The target is a thioredoxin family protein from Mycoplasmatota: MSTKIKETTKSGIFPAITNDKQALVVFHQKNCGACIMLEPVLEKLVEKKDVVVYKVDIHNDMEYTREVGIQGTPTILVYEFGKLVNTLVGYRSLDQLLKAL

The starting design is an antibody Fv: VH: EVQLVQSGAEVKKPGSSVKVSCKASGGIFRLSAISWVRQAPGQGLEWMGVILIIGDYKNYAQKFQGRVTITADESTSTAYMELSSLRSEDTAVYYCARFDVTDTSFVYWGQGTLVTVSS VL: NFMLTQPHSVSESPGKTVTISCTRSSGSIRSLAVQWYQQRPGSAPTTVIYEDDERPSGVPDRFSGSIDSSSNSASLTISGLKTEDEADYYCQSFDDAGFITVFGGGTKLTVL

Computed backbone of the complex, before any changes:
């Protein structure tokens, strides 16, 4: 597991994310096939790009999940220096994810 | 180069089970999603289920729930599909199909395994 | 779940262009990637397009894939049609909930 991928909650993301040139906030849950497939994609992503990944289990931070309005998992929020610039819903392959960043 | 080699053709009686193997070479087996797809004579492709090796996550088409079991053995880089309570309509060519979950969605196909269920 | 609908058959002369459609019944065609497979009689399917519009190595550039959001469909286009292109063609995509694979019904391409 890369040290650039952190399982956390909202309090572990803000304000730290403002120092990240590029970051992902990935909402996920247990027993989610698309989430399981996304895990190794995220590992390869952080090897190829200077990106920090914050993973949030929707059941471990239901308040943050509701605040963001998550309607399905995985949901990937793309941040640049703490500003949300893109939202991706569902699984993405490495090539698709790189194109979206 | 990714290759998938399946076990040989089988002839089965109604009510029995069949277990088809799919040996993978090339790529990283642990990063594989392996689907099983069948094709009855003159028919289209029918998805049966998938295994994600890294998470041992399995998902089966509703039609096959309770009759299909998909497994994998990382030590031999082999996936298996077992279909029980065979009927004549299960006569088909059974394919395994593989892709790497990290780098591409390019799908590699096995050569197919003919399973004939004779009354 | 959704269905992918393809025409049952298409035919065209050598040298011409054919387009095979693949229409998604519910949800967006752009939700997850669309693949296209070629299958000759007695053979396993082979990938001719993946991730909507990418060609595997060895597939001629006369094969192309596209997505049309307004008709909620994917298309396989084969230009400069050759007799060796005569085959069955399947589109395929995934649902996003459980990695369920959905195939189109298949299209028989005849080259006259």
């Amino acid at each position: 597991m890369s040290t650039k991928i952190k399982e956390t909650t909202k309090s572990g993301i803000f304000p730290a994310i403002t120092n990240d040139k590029q970051a992902l906030v990935v909402f996920h849950q247990k027993n989610c096939g698309a989430c399981i497939m996304l895990e190794p994609v995220l590992e390869k992503l952080v090897e190829k790009k200077d990106v920090v990944v914050y993973k949030v289990d929707i059941h471990n931070d239901m308040e943050y999940t509701r605040e963001v309005g998550i309607q399905g998992t995985p949901t990937i929020l793309v941040y640049e220096f703490g500003k949300l610039v893109n939202t991706l819903v569902g699984y993405r392959s490495l090539d698709q994810l790189l194109k979206a960043l | 180069e990714v290759q998938l080699v399946q076990s040989g053709a089988e002839v089965k009686k109604p009510g029995s089970s069949v277990k088809v193997s799919c040996k993978a070479s090339g790529g990283i087996f642990r990063l594989s999603a392996i689907s099983w797809v069948r094709q009855a004579p003159g028919q289209g492709l029918e998805w049966m289920g998938v295994i994600l090796i890294i998470g041992d996550y399995k998902n089966y088409a509703q039609k096959f729930q309770g009759r299909v079991t998909i497994t994998a053995d990382e030590s031999t880089s082999t996936a298996y599909m077992e279909l029980s309570s065979l009927r004549s309509e299960d006569t088909a060519v059974y394919y395994c199909a593989r892709f790497d979950v990290t780098d591409t969605s390019f799908v590699y196909w096995g050569q197919g395994t003919l399973v004939t269920v004779s009354s | 779940n959704f269905m992918l609908t393809q025409p049952h058959s298409v035919s065209e002369s050598p040298g011409k262009t054919v387009t095979i459609s693949c229409t998604r019944s519910s949800g967006s065609i752009r939700s997850l990637a669309v693949q296209w497979y070629q299958q000759r009689p007695g053979s396993a399917p082979t990938t001719v397009i993946y991730e909507d519009d990418e060609r595997p190595s060895g597939v001629p550039d006369r094969f192309s894939g596209s997505i049309d959001s307004s008709s909620n469909s994917a298309s396989l286009t084969i230009s400069g049609l050759k007799t060796e292109d005569e085959a069955d063609y399947y589109c395929q995509s995934f649902d996003d909930a459980g990695f369920i694979t959905v195939f189109g019904g298949g299209t028989k391409l005849t080259v006259l």

On the target, the site includes a largely nonpolar helical patch of Gly33, Ala34, Ile36, Met37, Pro40 and Val41, with Lys44 at its edge. Beside it runs a more polar stretch of loop and helix, from Gly90 to Lys99. The heavy chain covers most of the first region, while the light chain mainly meets the second. Residues are numbered sequentially along each chain.

All structures and binding outcomes here are computed, not measured. Each design is made from, and compared with, the best one so far, called the incumbent.

## Design 1: heavy-chain position 57

Heavy-chain Tyr57Val, in CDR-H2, is predicted to diminish binding. The tyrosine rests against target Gly33 and Ile36, whereas the valine variant cannot be placed reliably on the target. A broad ring plausibly covers the flat surface at a glycine better than a short side chain can. The starting design remains the incumbent.

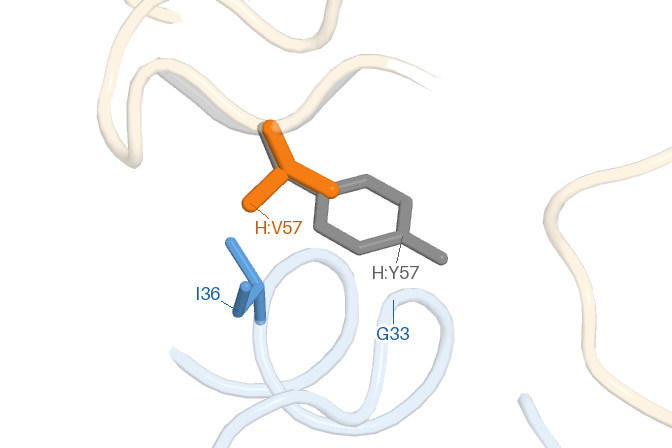
Heavy-chain Tyr57Val is overlaid on the earlier design's pose, with the old side chain gray, the new one orange, and target Gly33 and Ile36 blue. The close-ups each come from a single predicted structure, whose polar contacts are dashed; only those that persist from model to model count as bonds in the text.

## Design 2: heavy-chain 52 and light-chain 33

Heavy-chain Leu52Trp with light-chain Ala33Asn is disfavored by the calculation. The CDR-H2 leucine sits against target Gly33, Ile36 and Met37, and the CDR-L1 alanine grazes target Gln96. The variant yields no trustworthy pose. Tryptophan may crowd the helix, but either change could be responsible, and both are dropped.

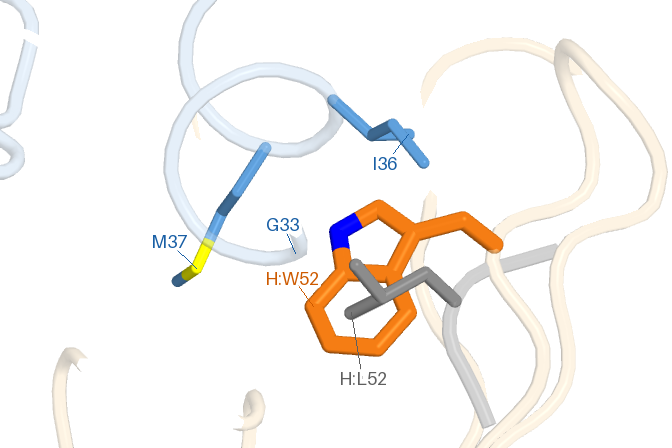
Heavy-chain Leu52Trp is shown with target Gly33, Ile36 and Met37.

## Design 3: methionine at heavy-chain 102

Heavy-chain Thr102Met, in CDR-H3, leaves predicted binding about the same. Both side chains lie against target Pro40 and Lys44, so the longer, flexible methionine finds no new partner. The incumbent stands.

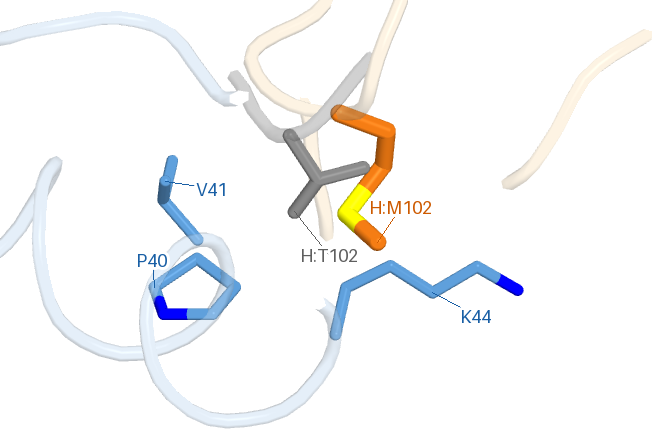
Heavy-chain Thr102Met is shown with target Pro40, Val41 and Lys44.

## Design 4: valine at heavy-chain 102

Heavy-chain Thr102Val is expected to enhance affinity greatly. Valine keeps the contacts with target Pro40 and Lys44, and its backbone now forms a hydrogen bond with that of target Leu94. Valine has nearly threonine's shape, with a methyl in place of the hydroxyl. A compact, nonpolar group probably suits the proline ring and the lysine's hydrocarbon stem while letting the backbones meet. This design becomes the incumbent.

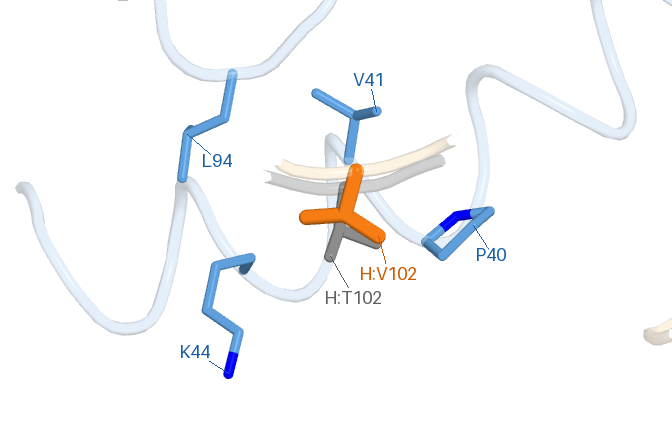
Heavy-chain Thr102Val is shown with target Pro40, Val41, Lys44 and Leu94.

## Design 5: heavy-chain 100 and 104

Heavy-chain Asp100Gly/Thr104Ala is inferior by the score. Both CDR-H3 positions only brush the target: position 100 stays near target Tyr91, while position 104 keeps target Ser93 but leaves Asp95. Heavy-chain Asp103 also loses its backbone hydrogen bond to target Asp95. The original residues may help shape the loop, which glycine could loosen. Neither change is kept.

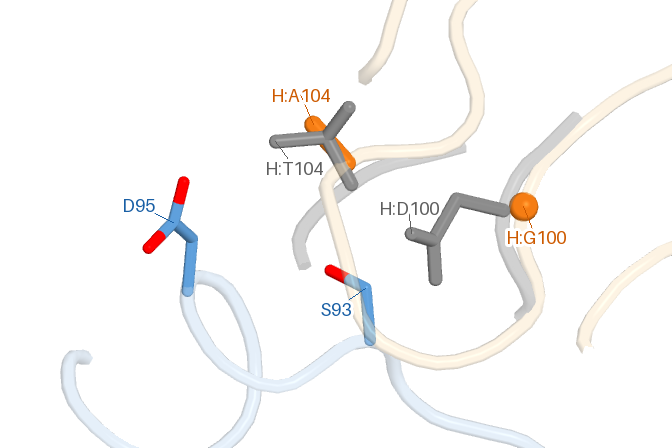
Heavy-chain Asp100Gly/Thr104Ala is shown with target Ser93 and Asp95.

## Design 6: heavy-chain 99 and light-chain 33

Heavy-chain Phe99Met with light-chain Ala33Leu is predicted to boost binding. The CDR-H3 methionine contacts target Tyr91 where phenylalanine met Met37, and the leucine settles against target Gln96, which alanine hardly reached. Elsewhere, heavy-chain Ala33 meets target Met37, heavy-chain Asp103 forms a salt bridge with target Lys44, and light-chain Glu51 hydrogen-bonds to target Gln96. A backbone hydrogen bond from light-chain Ser31 to target Arg92 is lost. The effects of the two changes cannot be separated, and both enter the new incumbent.

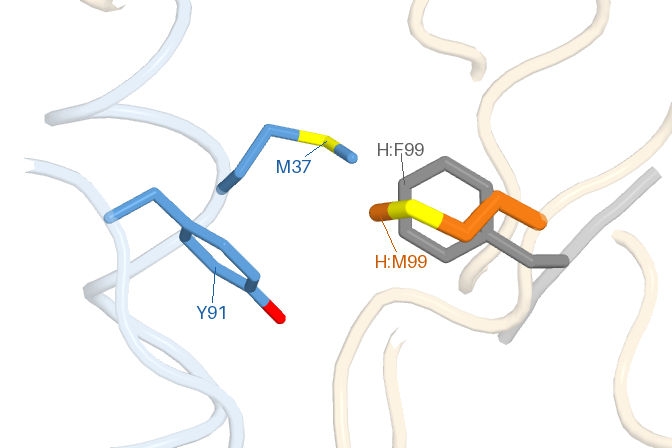
Heavy-chain Phe99Met is shown with target Met37 and Tyr91.

## Design 7: heavy-chain position 33

Heavy-chain Ala33Met, in CDR-H1, is expected to reduce affinity. Either residue touches target Met37, but the salt bridge from heavy-chain Asp103 to target Lys44 disappears, as does a backbone hydrogen bond between light-chain Ala97 and target Gly33. Extra bulk where alanine already reaches may nudge the partners apart. Alanine stays.

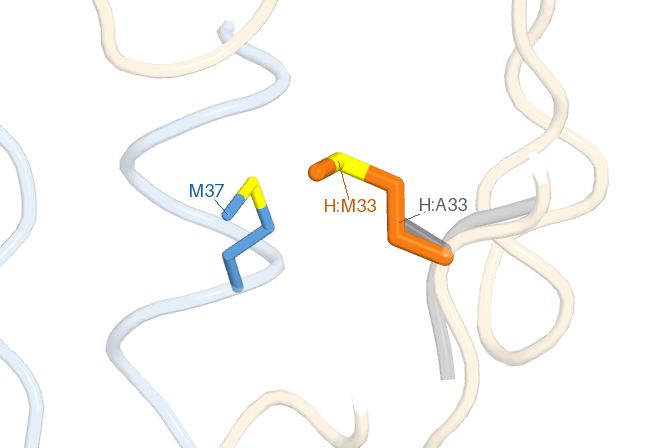
Heavy-chain Ala33Met is shown with target Met37.

## Design 8: heavy-chain position 103

Heavy-chain Asp103Asn is neither favored nor disfavored by the calculation. Removing the charge costs the salt bridge with target Lys44, but the backbone bond to target Asp95 survives. A backbone hydrogen bond to target Ser93 appears, and heavy-chain Val102 gains contact with target Leu94. The gains seem to offset the loss, and the incumbent keeps aspartate.

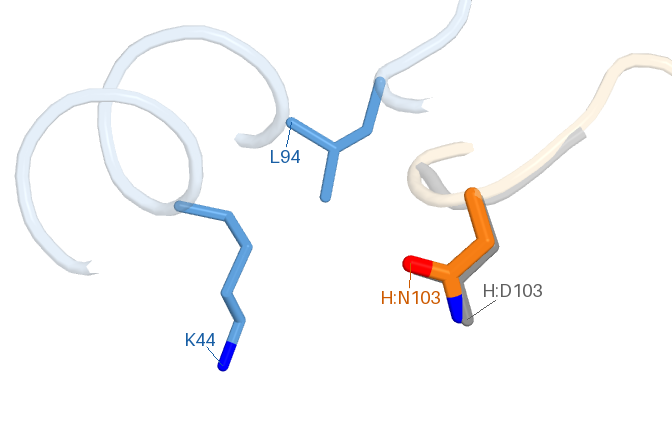
Heavy-chain Asp103Asn is shown with target Lys44 and Leu94.

## Design 9: light-chain position 98

Light-chain Gly98Arg, in CDR-L3, is superior by the score. Neither residue holds a lasting contact with the target, so direct contacts do not explain the gain. Light-chain Phe94 and heavy-chain Met99 now meet target Met37, and light-chain Asp96 reaches target Ala34. Meanwhile, heavy-chain Ala33, Leu52 and Met99 let go of target Met37, Gly33 and Tyr91, respectively. Replacing a flexible glycine may steady the loop in a more useful shape. The change is carried forward.

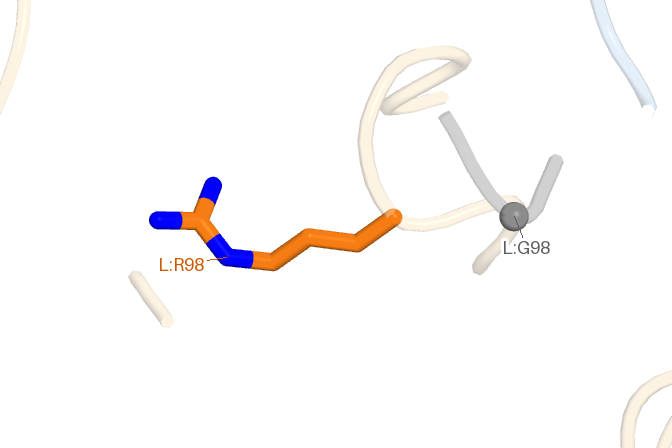
Light-chain Gly98Arg is shown, with no target residue near enough to draw.

## Design 10: phenylalanine at heavy-chain 102

The calculation disfavors heavy-chain Val102Phe. The ring keeps valine's contacts and adds target Val41, and neighboring loop residues gain packing too. However, heavy-chain Asp103 loses its backbone bond to target Asp95, and light-chain Glu51 loses its hydrogen bond to target Ser93 and its packing against Gln96. The bulk appears to unsettle the polar side of the site, so valine stays.

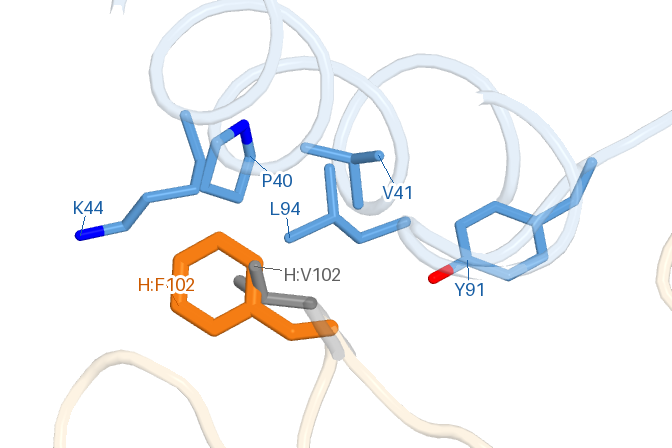
Heavy-chain Val102Phe is shown with target Pro40, Val41, Lys44, Tyr91 and Leu94.

## Design 11: tryptophan at heavy-chain 102

Heavy-chain Val102Trp is predicted to diminish binding. Tryptophan also reaches target Val41, but it gives up the backbone bond to target Leu94, and heavy-chain Asp103 again loses its bond to target Asp95. This supports the inference that a small side chain lets the loop sit close. The incumbent is retained.

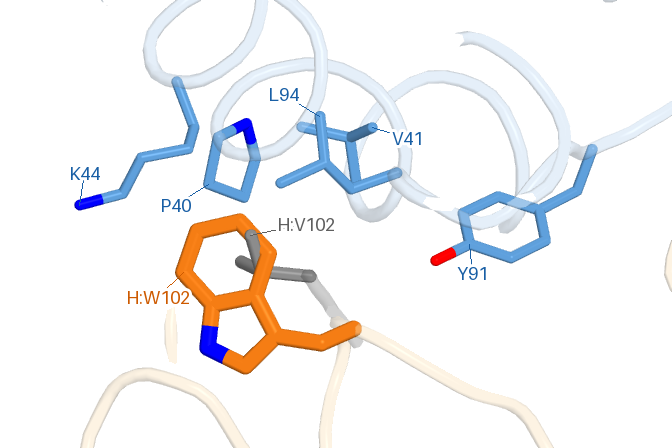
Heavy-chain Val102Trp is shown with target Pro40, Val41, Lys44, Tyr91 and Leu94.

## Design 12: light-chain position 54

With light-chain Glu54Ile, in CDR-L2, expected affinity is essentially unchanged. Glutamate forms a salt bridge with target Lys99 but also lies near the negative charge of target Asp95. Isoleucine only skims both. Losing an attraction and a repulsion together may cancel out, and the change is not adopted.

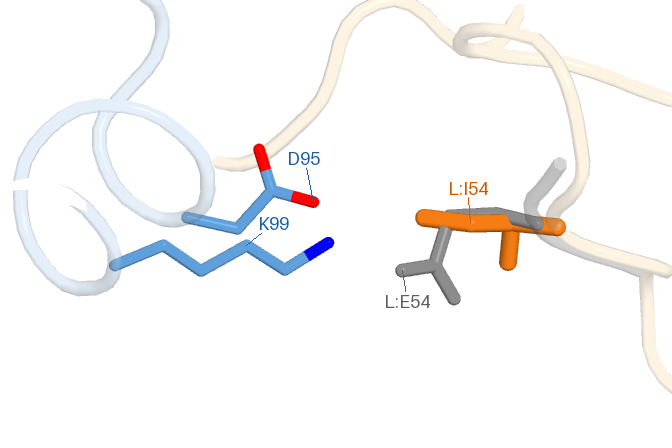
Light-chain Glu54Ile is shown with target Asp95 and Lys99.

## Design 13: methionine at light-chain 33

Light-chain Leu33Met is favored by the calculation. Both residues rest on target Gln96, so the contacts leave the gain unexplained. An unbranched side chain may simply mold better to the glutamine. This design takes over as the incumbent.

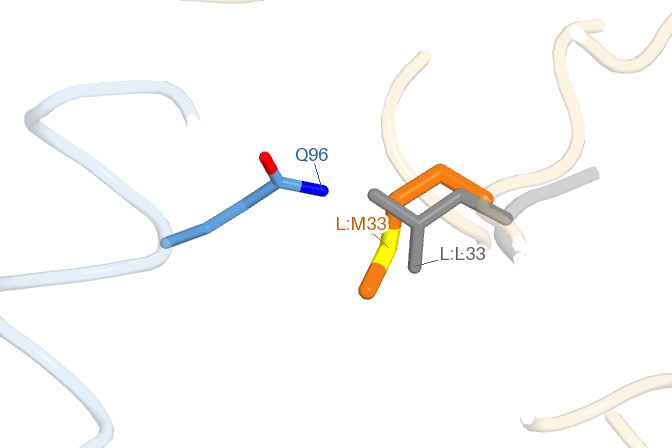
Light-chain Leu33Met is shown with target Gln96.

## Design 14: heavy-chain 52 and light-chain 96

Heavy-chain Leu52Ile with light-chain Asp96Met is expected to reduce affinity. Isoleucine keeps target Met37 but loses Ile36. The CDR-L3 aspartate lies against target Ala34, Gly90 and Tyr91 and hydrogen-bonds to that tyrosine's backbone, whereas methionine retains only the packing against the tyrosine. Other contacts with target Met37 and Pro40 fall away, despite new ones at Asn31 and Ala34. Either change may be the cause, and neither is kept.

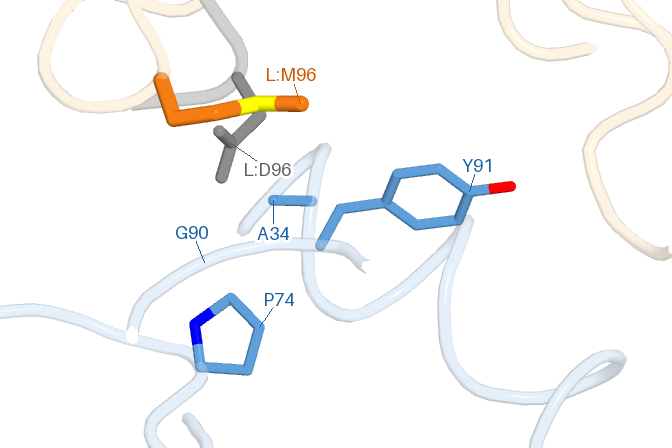
Light-chain Asp96Met is shown with target Ala34, Pro74, Gly90 and Tyr91.

## Design 15: proline at light-chain 33

Light-chain Met33Pro is predicted to diminish binding sharply. Proline still contacts target Gln96, and although light-chain Asp96 loses its packing against target Tyr91, new contacts form elsewhere. These shifts hardly account for so large a drop. Proline restricts the backbone and lacks an amide hydrogen, so it may distort CDR-L1. Methionine stays.

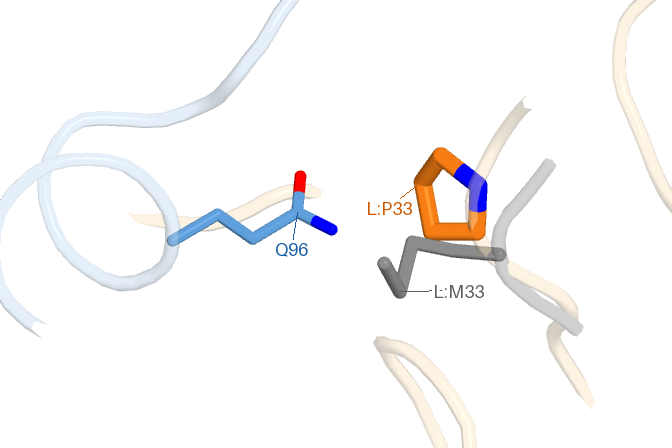
Light-chain Met33Pro is shown with target Gln96.

## The resulting antibody

The best design overall is design 13, which carries heavy-chain Phe99Met/Thr102Val and light-chain Ala33Met/Gly98Arg. It is far superior to the start by the score, and its interface is modelled with confidence.

Its sequence is: VH: EVQLVQSGAEVKKPGSSVKVSCKASGGIFRLSAISWVRQAPGQGLEWMGVILIIGDYKNYAQKFQGRVTITADESTSTAYMELSSLRSEDTAVYYCARMDVVDTSFVYWGQGTLVTVSS VL: NFMLTQPHSVSESPGKTVTISCTRSSGSIRSLMVQWYQQRPGSAPTTVIYEDDERPSGVPDRFSGSIDSSSNSASLTISGLKTEDEADYYCQSFDDARFITVFGGGTKLTVL

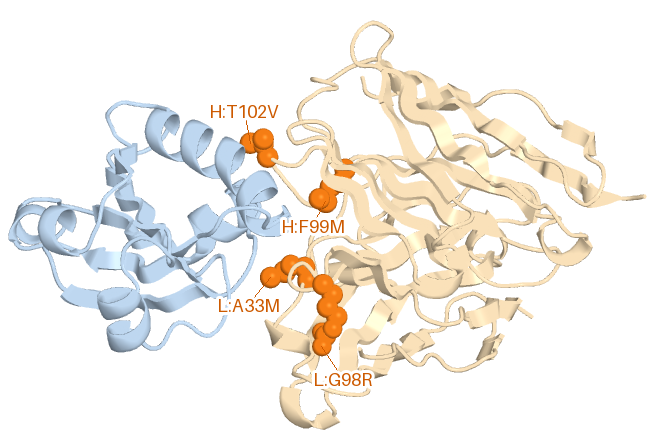
The final complex is shown with the target pale blue, the antibody pale orange, and side chains that differ from the start as orange spheres.

The predictions favor nonpolar cover for the target helix around Ile36, Met37 and Pro40. Heavy-chain Leu31, Leu52, Ile54, Tyr57, Met99 and Val101 supply it, together with light-chain Phe94 and Phe99. The clearest preference is for a compact, nonpolar valine at heavy-chain 102, against target Pro40 and Lys44.

Along the target's polar stretch, the favored designs keep backbone hydrogen bonds from heavy-chain residues 101 to 103 to target Tyr91, Leu94 and Asp95, along with hydrogen bonds from light-chain Glu51 and Asp96. Flexible methionine is preferred at light-chain 33, and arginine over glycine at light-chain 98. The charge at either heavy-chain 103 or light-chain 54 appears dispensable.

The predictions argue against aromatic bulk at heavy-chain 102, a long side chain at heavy-chain 33, trading the ring at heavy-chain 57 for valine and, above all, proline at light-chain 33.